Mutating a minibinder against DNA primase

The target is DNA primase, possibly a single domain of it: MEHEPLQPLSSSQREALEEATSSYQGAVTADVARYLVSRGIGREEAATFRLGVVADPFPGHDRFRGFLAIPYLDRNGRPLSIRFRCLQDHNHRDFFHGKYMSLAEEPPRTYNIRAIHEAHDTIHIAEGEFDAMVLNKVGLPAVAIPGAQAWLGRHRRMLAGFSRTYVWGDPDDAGADFTNKVCRSLRSAKGVRLRGGDVTDIYMSGGADALHALISKEAAA

The starting binder is: MTLIERVFESLSRRVPEVREVFDEESYRRFERRVKDRGLTTAADIEAVLRRSLREEALRKYPPS

Co-folded model of the target and the binder:
């Protein structure tokens, strides 16, 4: 059971994260930008979410050289942590890492908490950061809570004030389990039934209209 | 009971996090928002209470 709040970051931790995030933003190459576009993430989204590439690793980031840097931003656009994504098309275990990496002992954080402050009466939850970026792009305020055992009491408390919470679980057994856990935890929660892939897949095939159609269908049910 | 108190009691029963998160200062902030805006319907007061709950949860359990 989750029982303790996250420890506040020191001023020096915040400064180091900001410096690293800003440095990595400047290192996005044309190839990486094309990859992001293939996932529905254009230049505007990359700038808004401060995506970057670890071209010149800061202390502690050496093993993430060449990874996409995904900063978890506070309400003011300042980083609280950075999650790293391998951009190589290879078997990640054969190269001694996962596709997504975090610093050791980094607590599970909610992606894009600005959405909690900005949303009206409805919030959207995705499992992955790219899905949350795409939902926000199409006007559906969204957070991401990635990880197999990610749903905690602090997430329940911060989201309990919404009248409706749409859960965009991946269309596999793990996504269904996540959706069920959230729905058991929050009375306002309702799962969105995905067809044809995850949120980014649906966006790339049918655009914003396809995502909004799924919400209209669930609202009517 | 006042309308504000009735809405608070009603939502607290449906959303247990209201009492889990709210302390006396939280309630006072919520009550002031309602009064300053001159809200007179249960629906409008509940909307403010839900917004207040999000703000209080983030204040008491910050994500950083």
């Amino acid at each position: 059971m989750e029982h303790e709040p996250l420890q506040p970051l020191s001023s020096s931790q915040r400064e180091a994260l900001e410096e690293a995030t800003s440095s990595y933003q400047g290192a996005v190459t044309a190839d990486v930008a094309r990859y992001l576009v293939s996932r529905g993430i254009g230049r505007e989204e990359a700038a808004t979410f401060r995506l970057g590439v670890v071209a010149d690793p800061f202390p502690g980031h050496d093993r993430f050289r060449g990874f996409l840097a995904i900063p978890y931003l506070d309400r003011n656009g300042r980083p609280l942590s950075i999650r790293f994504r391998c951009l190589q098309d290879h078997n990640h275990r054969d190269f001694f890492h996962g596709k997504y990496m975090s610093l050791a002992e980094e607590p599970p954080r909610t992606y894009n908490i600005r959405a909690i402050h900005e949303a009206h009466d409805t919030i959207h939850i995705a499992e992955g950061e790219f899905d949350a970026m795409v939902l926000n792009k199409v006007g559906l305020p969204a957070v991401a809570i990635p990880g197999a055992q990610a749903w905690l009491g602090r997430h329940r408390r911060m989201l309990a004030g919404f009248s409706r919470t749409y859960v965009w679980g991946d269309p596999d057994d793990a996504g269904a389990d996540f959706t069920n856990k959230v729905c058991r935890s929050l009375r306002s929660a309702k799962g969105v039934r995905l067809r044809g892939g995850d949120v980014t897949d649906i966006y790339m095939s049918g655009g914003a209209d396809a995502l909004h159609a799924l919400i209209s269908k669930e609202a009517a049910a | 009971m006042t309308l504000i108190e009735r809405v608070f009691e009603s939502l607290s029963r449906r959303v247990p996090e209201v009492r889990e998160v709210f302390d006396e200062e939280s309630y006072r902030r919520f009550e002031r928002r309602v009064k300053d805006r001159g809200l007179t319907t249960a629906a409008d007061i509940e909307a403010v209470l839900r917004r207040s709950l999000r703000e209080e949860a983030l204040r008491k359990y910050p994500p950083s």

All structures and binding effects here are model predictions, so experiments might show something different.

Step 1. The R51K+Y61F+S64A variant is predicted to bind about as tightly as the starting design. Lys51 loses arginine's hydrogen bonds to the target backbone at His117 and Ala119, while Phe61 still rests on target Arg157 and Ala64 on target Leu80. Those bonds and the two hydroxyls seem dispensable here. The start remains the current lead.

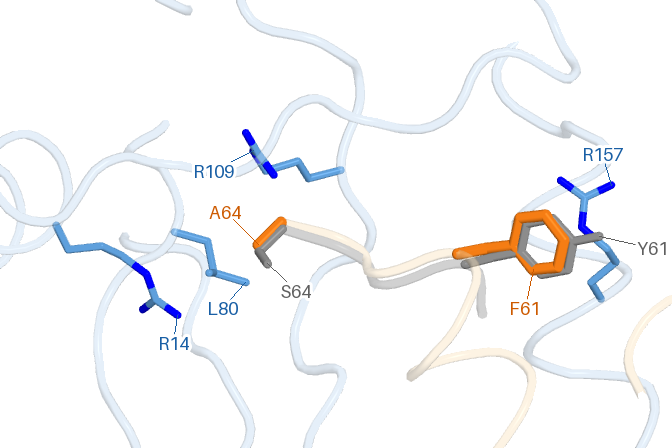
S64A and Y61F near target Leu80 and Arg157, with old side chains in gray, new ones in orange and target residues in blue. Here and below, any dashes link polar atoms that lie close in one sampled model; a bond that most other predictions lack is treated as absent in the text.

Step 2. For predicted binding, V15E+A57E+Y61E is strongly detrimental. Val15 lies against target Ala160, and Ala57 and Tyr61 against target Arg157, but the variant cannot be placed reliably. Glutamate may look like a partner for arginine, yet these positions probably need to supply nonpolar surface.

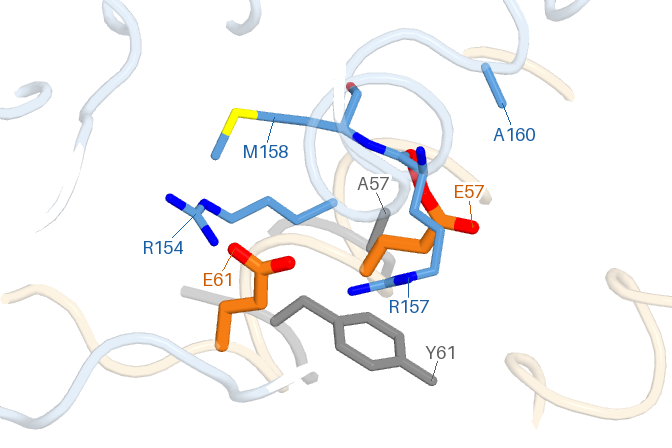
Y61E and A57E with target Arg154, Arg157, Met158 and Ala160.

Step 3. Introduce A57Q+P62F+S64A and you get a decline in predicted binding. Gln57 adds a hydrogen bond to the backbone of target Arg157, and Phe62 reaches target Leu6 and Met158. However, Ala64 leaves target Leu80, and the binder's Glu20 loses its salt bridge to target Arg156. The binder seems to shift, at a cost the new contacts don't cover.

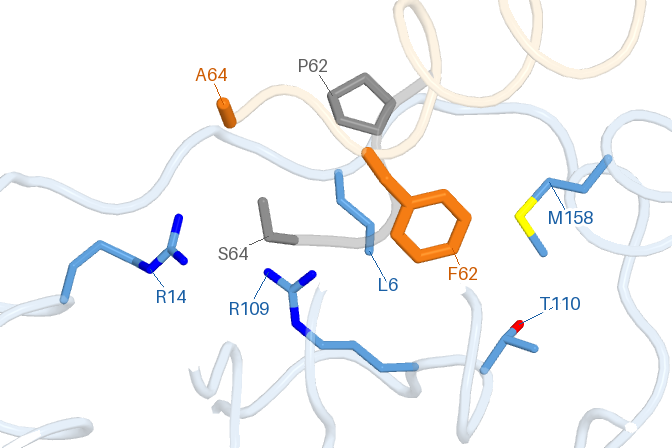
S64A and P62F near target Leu6, Arg14 and Met158, with the old binder laid onto the new pose.

Step 4. E17D+E20D+L53F is expected to weaken the complex. Asp17 keeps the salt bridge to target Arg156, but Asp20 loses glutamate's bridges to target Arg156 and Arg157. Phe53 covers target Ala160 and Gly161 as leucine does. The likeliest problem is reach, since aspartate has the same charge on a shorter arm.

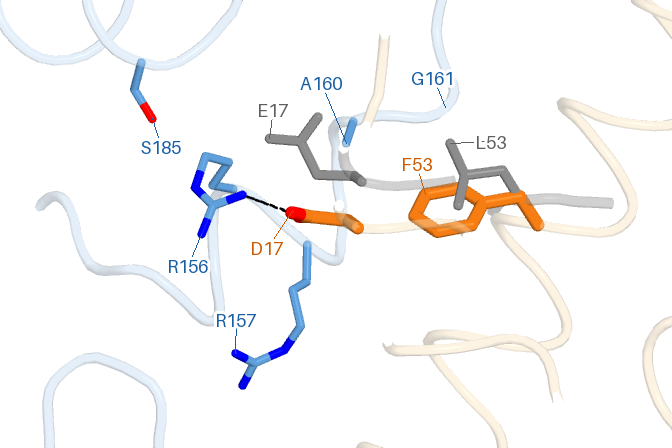
E17D and L53F with target Arg156, Arg157, Ala160 and Gly161.

Step 5. The E17W+R50L+Y61D variant loses a great deal of predicted affinity, and no dependable complex emerges. It removes Glu17's salt bridge to target Arg156, Arg50's hydrogen bonds to target Phe162 and Ser163, and the ring against target Arg157. Any of these could matter.

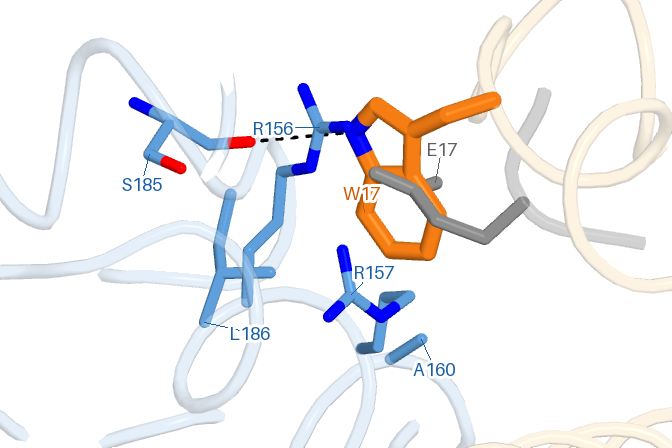
E17W with target Arg156, Arg157 and Ala160.

Step 6. The V18I+K35R+S64L variant is modelled as binding about as tightly as the current lead. Positions 18 and 35 have no lasting target contact before or after, and Leu64 meets target Leu80 just as serine does. Little changes at the interface, and the lead stays.

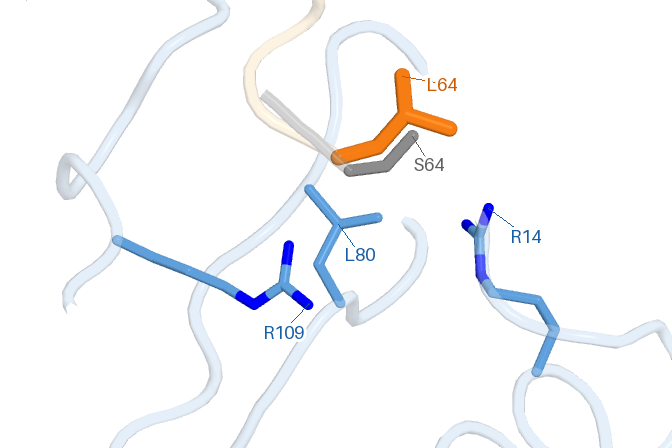
S64L with target Arg14, Leu80 and Arg109.

Step 7. For predicted binding, A43E+R54K+P62F is beneficial, and this variant becomes the current lead. Pro62 only grazes target Leu6, whereas Phe62 settles against target Leu6, Arg154, His155 and Met158, and the binder's Tyr61 gains a backbone hydrogen bond with that leucine. Lys54 keeps the bond to the target's His120 backbone but drops those to Ile116 and Ala119. Position 43 stays off the interface. The ring filling a partly nonpolar patch is a plausible explanation, but P62F is also in step 3, so its companions evidently matter.

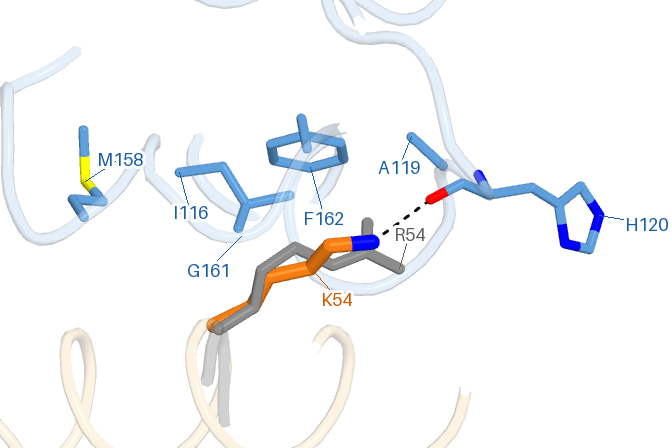
R54K with target Ile116, Ala119, His120, Gly161 and Phe162.

Step 8. Introduce E17Y+R51E+F62L and predicted binding falls sharply, leaving the pose uncertain. Tyr17 cannot form a salt bridge with target Arg156, and Leu62 offers less surface to the patch around target Met158. Arg51 only brushes the target in the current lead, so I would suspect the other mutations first.

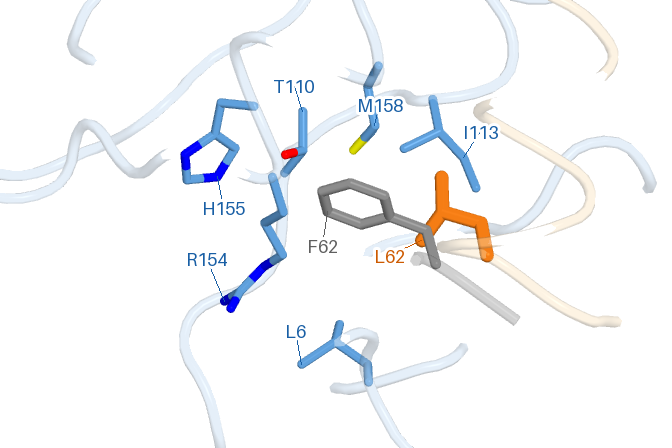
F62L with target Leu6, Arg154, His155 and Met158.

Step 9. E20M+R50M+L58F is expected to weaken the complex severely, with no trustworthy pose to inspect. The methionines give up Glu20's salt bridges and Arg50's hydrogen bond to the target's Gly161 backbone. Leu58 already nestles among target Ile113, Ile116, His117 and Met158, where a rigid ring may not fit.

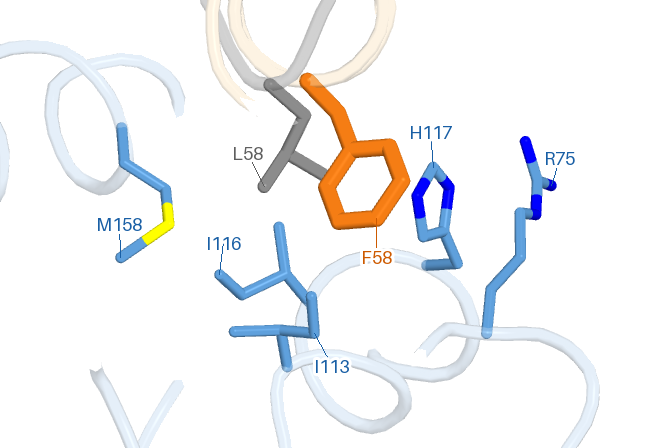
L58F with target Ile113, Ile116, His117 and Met158.

Step 10. The V15A+V21L+R51V variant loses much of its predicted affinity and has no settled placement. Ala15 trims the side chain facing target Ala160, Leu21 enlarges the one facing target Arg157, and Val51 replaces a marginal contact. The valines at 15 and 21 may be closely fitted, though the contacts don't really explain so large a drop.

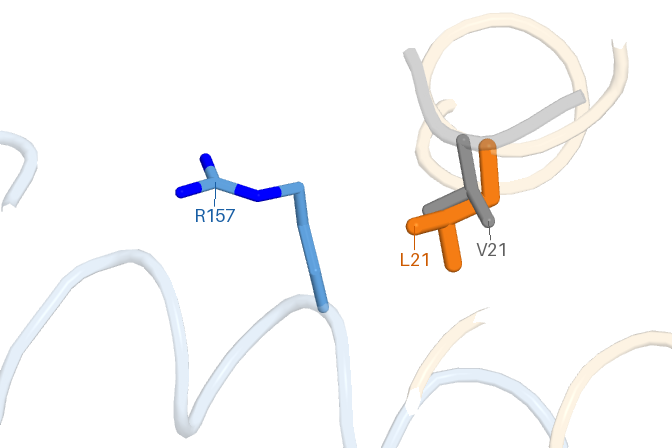
V21L beside target Arg157.

Step 11. The E55V+A57S+S64N variant is predicted to bind less tightly than the current lead. Val55 loses faint contacts with target Arg75 and His117, Ser57 hydrogen-bonds to the backbone of target Arg157, and Asn64 touches target Pro8 and Leu80 while bonding to Leu9. The contacts alone don't explain the loss, but new polar groups must shed water to bind, which can cancel their benefit.

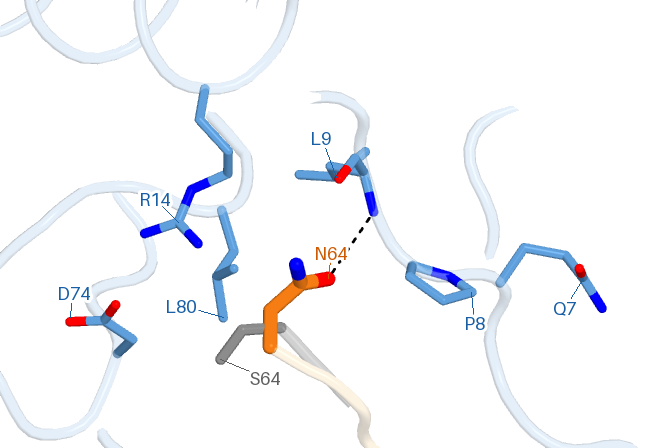
S64N with target Pro8, Leu9 and Leu80.

Step 12. For predicted binding, K35R+P63G+S64L is beneficial, making this the current lead. Gly63 trades proline's contacts with target Leu6 and Pro8 for a backbone hydrogen bond with Leu6. Leu64 gives up serine's backbone bond to target Leu9 and lies against target Leu80 and Ile113. Arg35 stays off the interface. K35R and S64L both appear in the neutral step 6, so glycine's flexibility may be what lets the tail settle, although the background differs too.

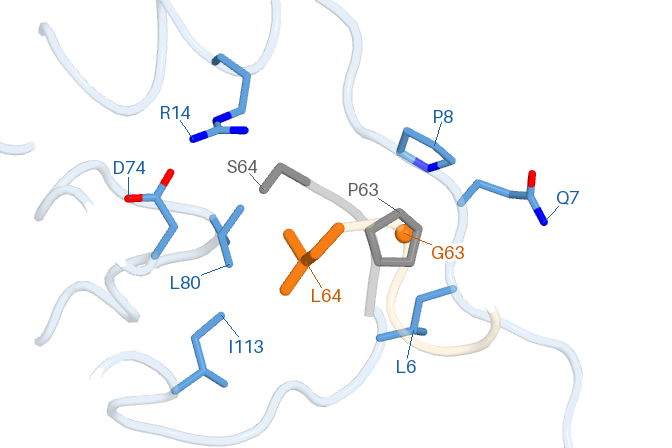
P63G and S64L with target Leu6, Pro8, Leu80 and Ile113.

Step 13. Introduce E20Y+L53E+E55N and you get a steep decline in predicted binding, without a credible pose. Tyr20 removes the charge paired with target Arg156 and Arg157, while Glu53 puts a charge against target Ala160 and Gly161, which offer it no counterpart. Glu55 has only glancing contacts to lose.

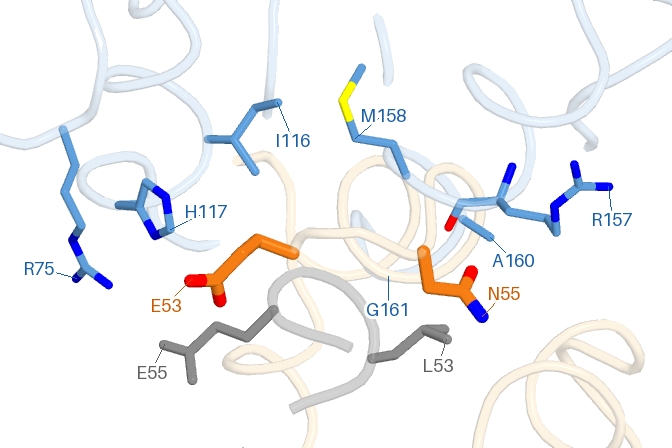
L53E and E55N near target Arg75, His117, Ala160 and Gly161, with the variant laid onto the earlier design's pose.

Step 14. E17A+K60Q+G63A is expected to weaken the complex greatly. Ala17 still touches target Arg157 but loses the salt bridge to Arg156, and Gln60 loses a faint contact with target Pro5. Neither Ala63 nor Tyr61 retains a backbone bond with target Leu6. Both the charge pairing and the tail's anchoring appear to suffer.

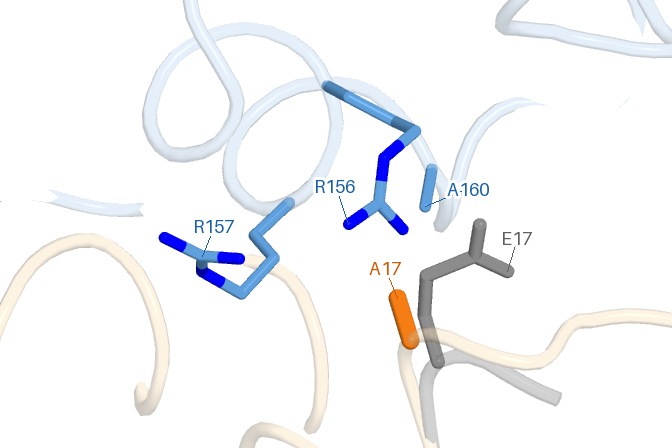
E17A with target Arg156, Arg157 and Ala160.

Step 15. The A57Q+F62Y+L64A variant loses predicted affinity heavily. Gln57 keeps alanine's partners, but Tyr62 moves away from target Arg154 and His155, touching Leu6 and Met158. Ala64 no longer reaches target Leu80 or Ile113, and the binder's Gly63 loses its backbone bond. Alanine at 64 is tolerated in step 1, so it may cost more once the tail has rearranged.

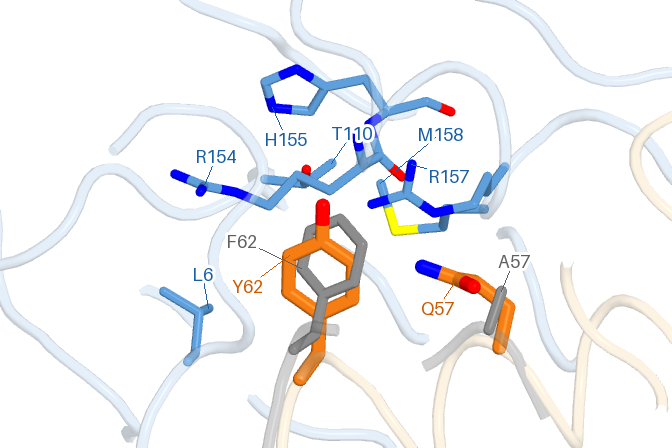
F62Y and A57Q with target Leu6, Arg154, His155, Arg157 and Met158.

Step 16. The E17R+A57W+L64R variant is predicted to bind far less tightly than the current lead, and its position is unresolved. Arg17 probably repels target Arg156, Trp57 may crowd target Arg157 and Met158, and Arg64 brings charge to the nonpolar contact with target Leu80 and Ile113.

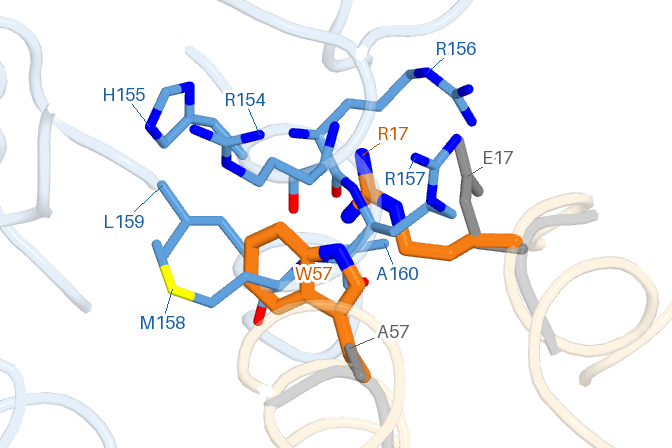
E17R and A57W with target Arg156, Arg157 and Met158, with the variant laid onto the earlier design's pose.

Step 17. For predicted binding, E17Q+R50E+K60A is strongly detrimental, and the modelled complex is unreliable. Gln17 has glutamate's shape without the charge for target Arg156, and Glu50 cannot donate arginine's hydrogen bond to the target's Gly161 backbone. Lys60 hardly meets the target, so its loss probably matters less.

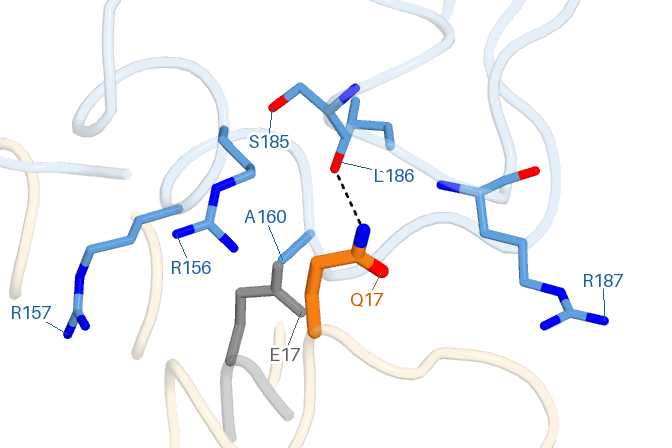
E17Q with target Arg156, Arg157 and Ala160.

The best design is the one from step 12, carrying K35R+A43E+R54K+P62F+P63G+S64L. It is predicted to bind far better than the start, with a confidently modelled interface: MTLIERVFESLSRRVPEVREVFDEESYRRFERRVRDRGLTTAEDIEAVLRRSLKEEALRKYFGL

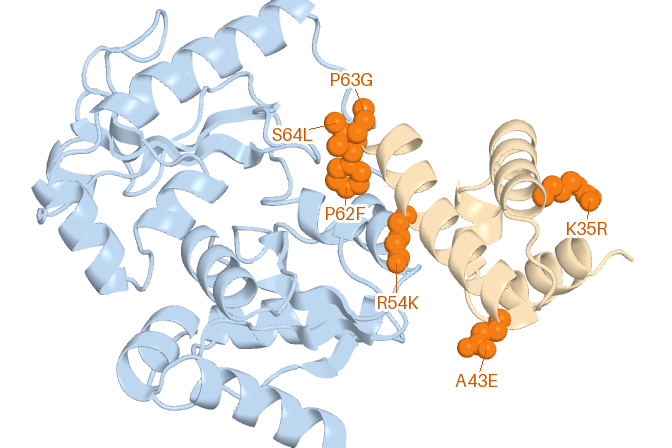
The final complex, with the target in pale blue, the binder in pale orange and side chains that differ from the start as orange spheres.

So what does this target want? Every step changes several residues, so the preferences at single positions are inferences. The predictions favor glutamates at binder positions 17 and 20, long enough to pair with target Arg156 and Arg157. They favor compact nonpolar residues around the target's Arg157 to Gly161 stretch: Val15, Val21, Leu53, Ala57 and Leu58. Arg50 and Lys54 supply hydrogen bond donors to the target backbone at Gly161 and His120.

At the binder's C-terminal end, the predictions favor an aromatic ring at 61 against target Arg157, phenylalanine at 62 against Arg154, His155 and Met158, glycine at 63 bonded to the Leu6 backbone, and leucine at 64 against Leu80 and Ile113. They disfavor shortening or neutralizing the glutamates, replacing Arg50, enlarging Ala57, and putting charges on the nonpolar contacts, even when a target arginine is close by.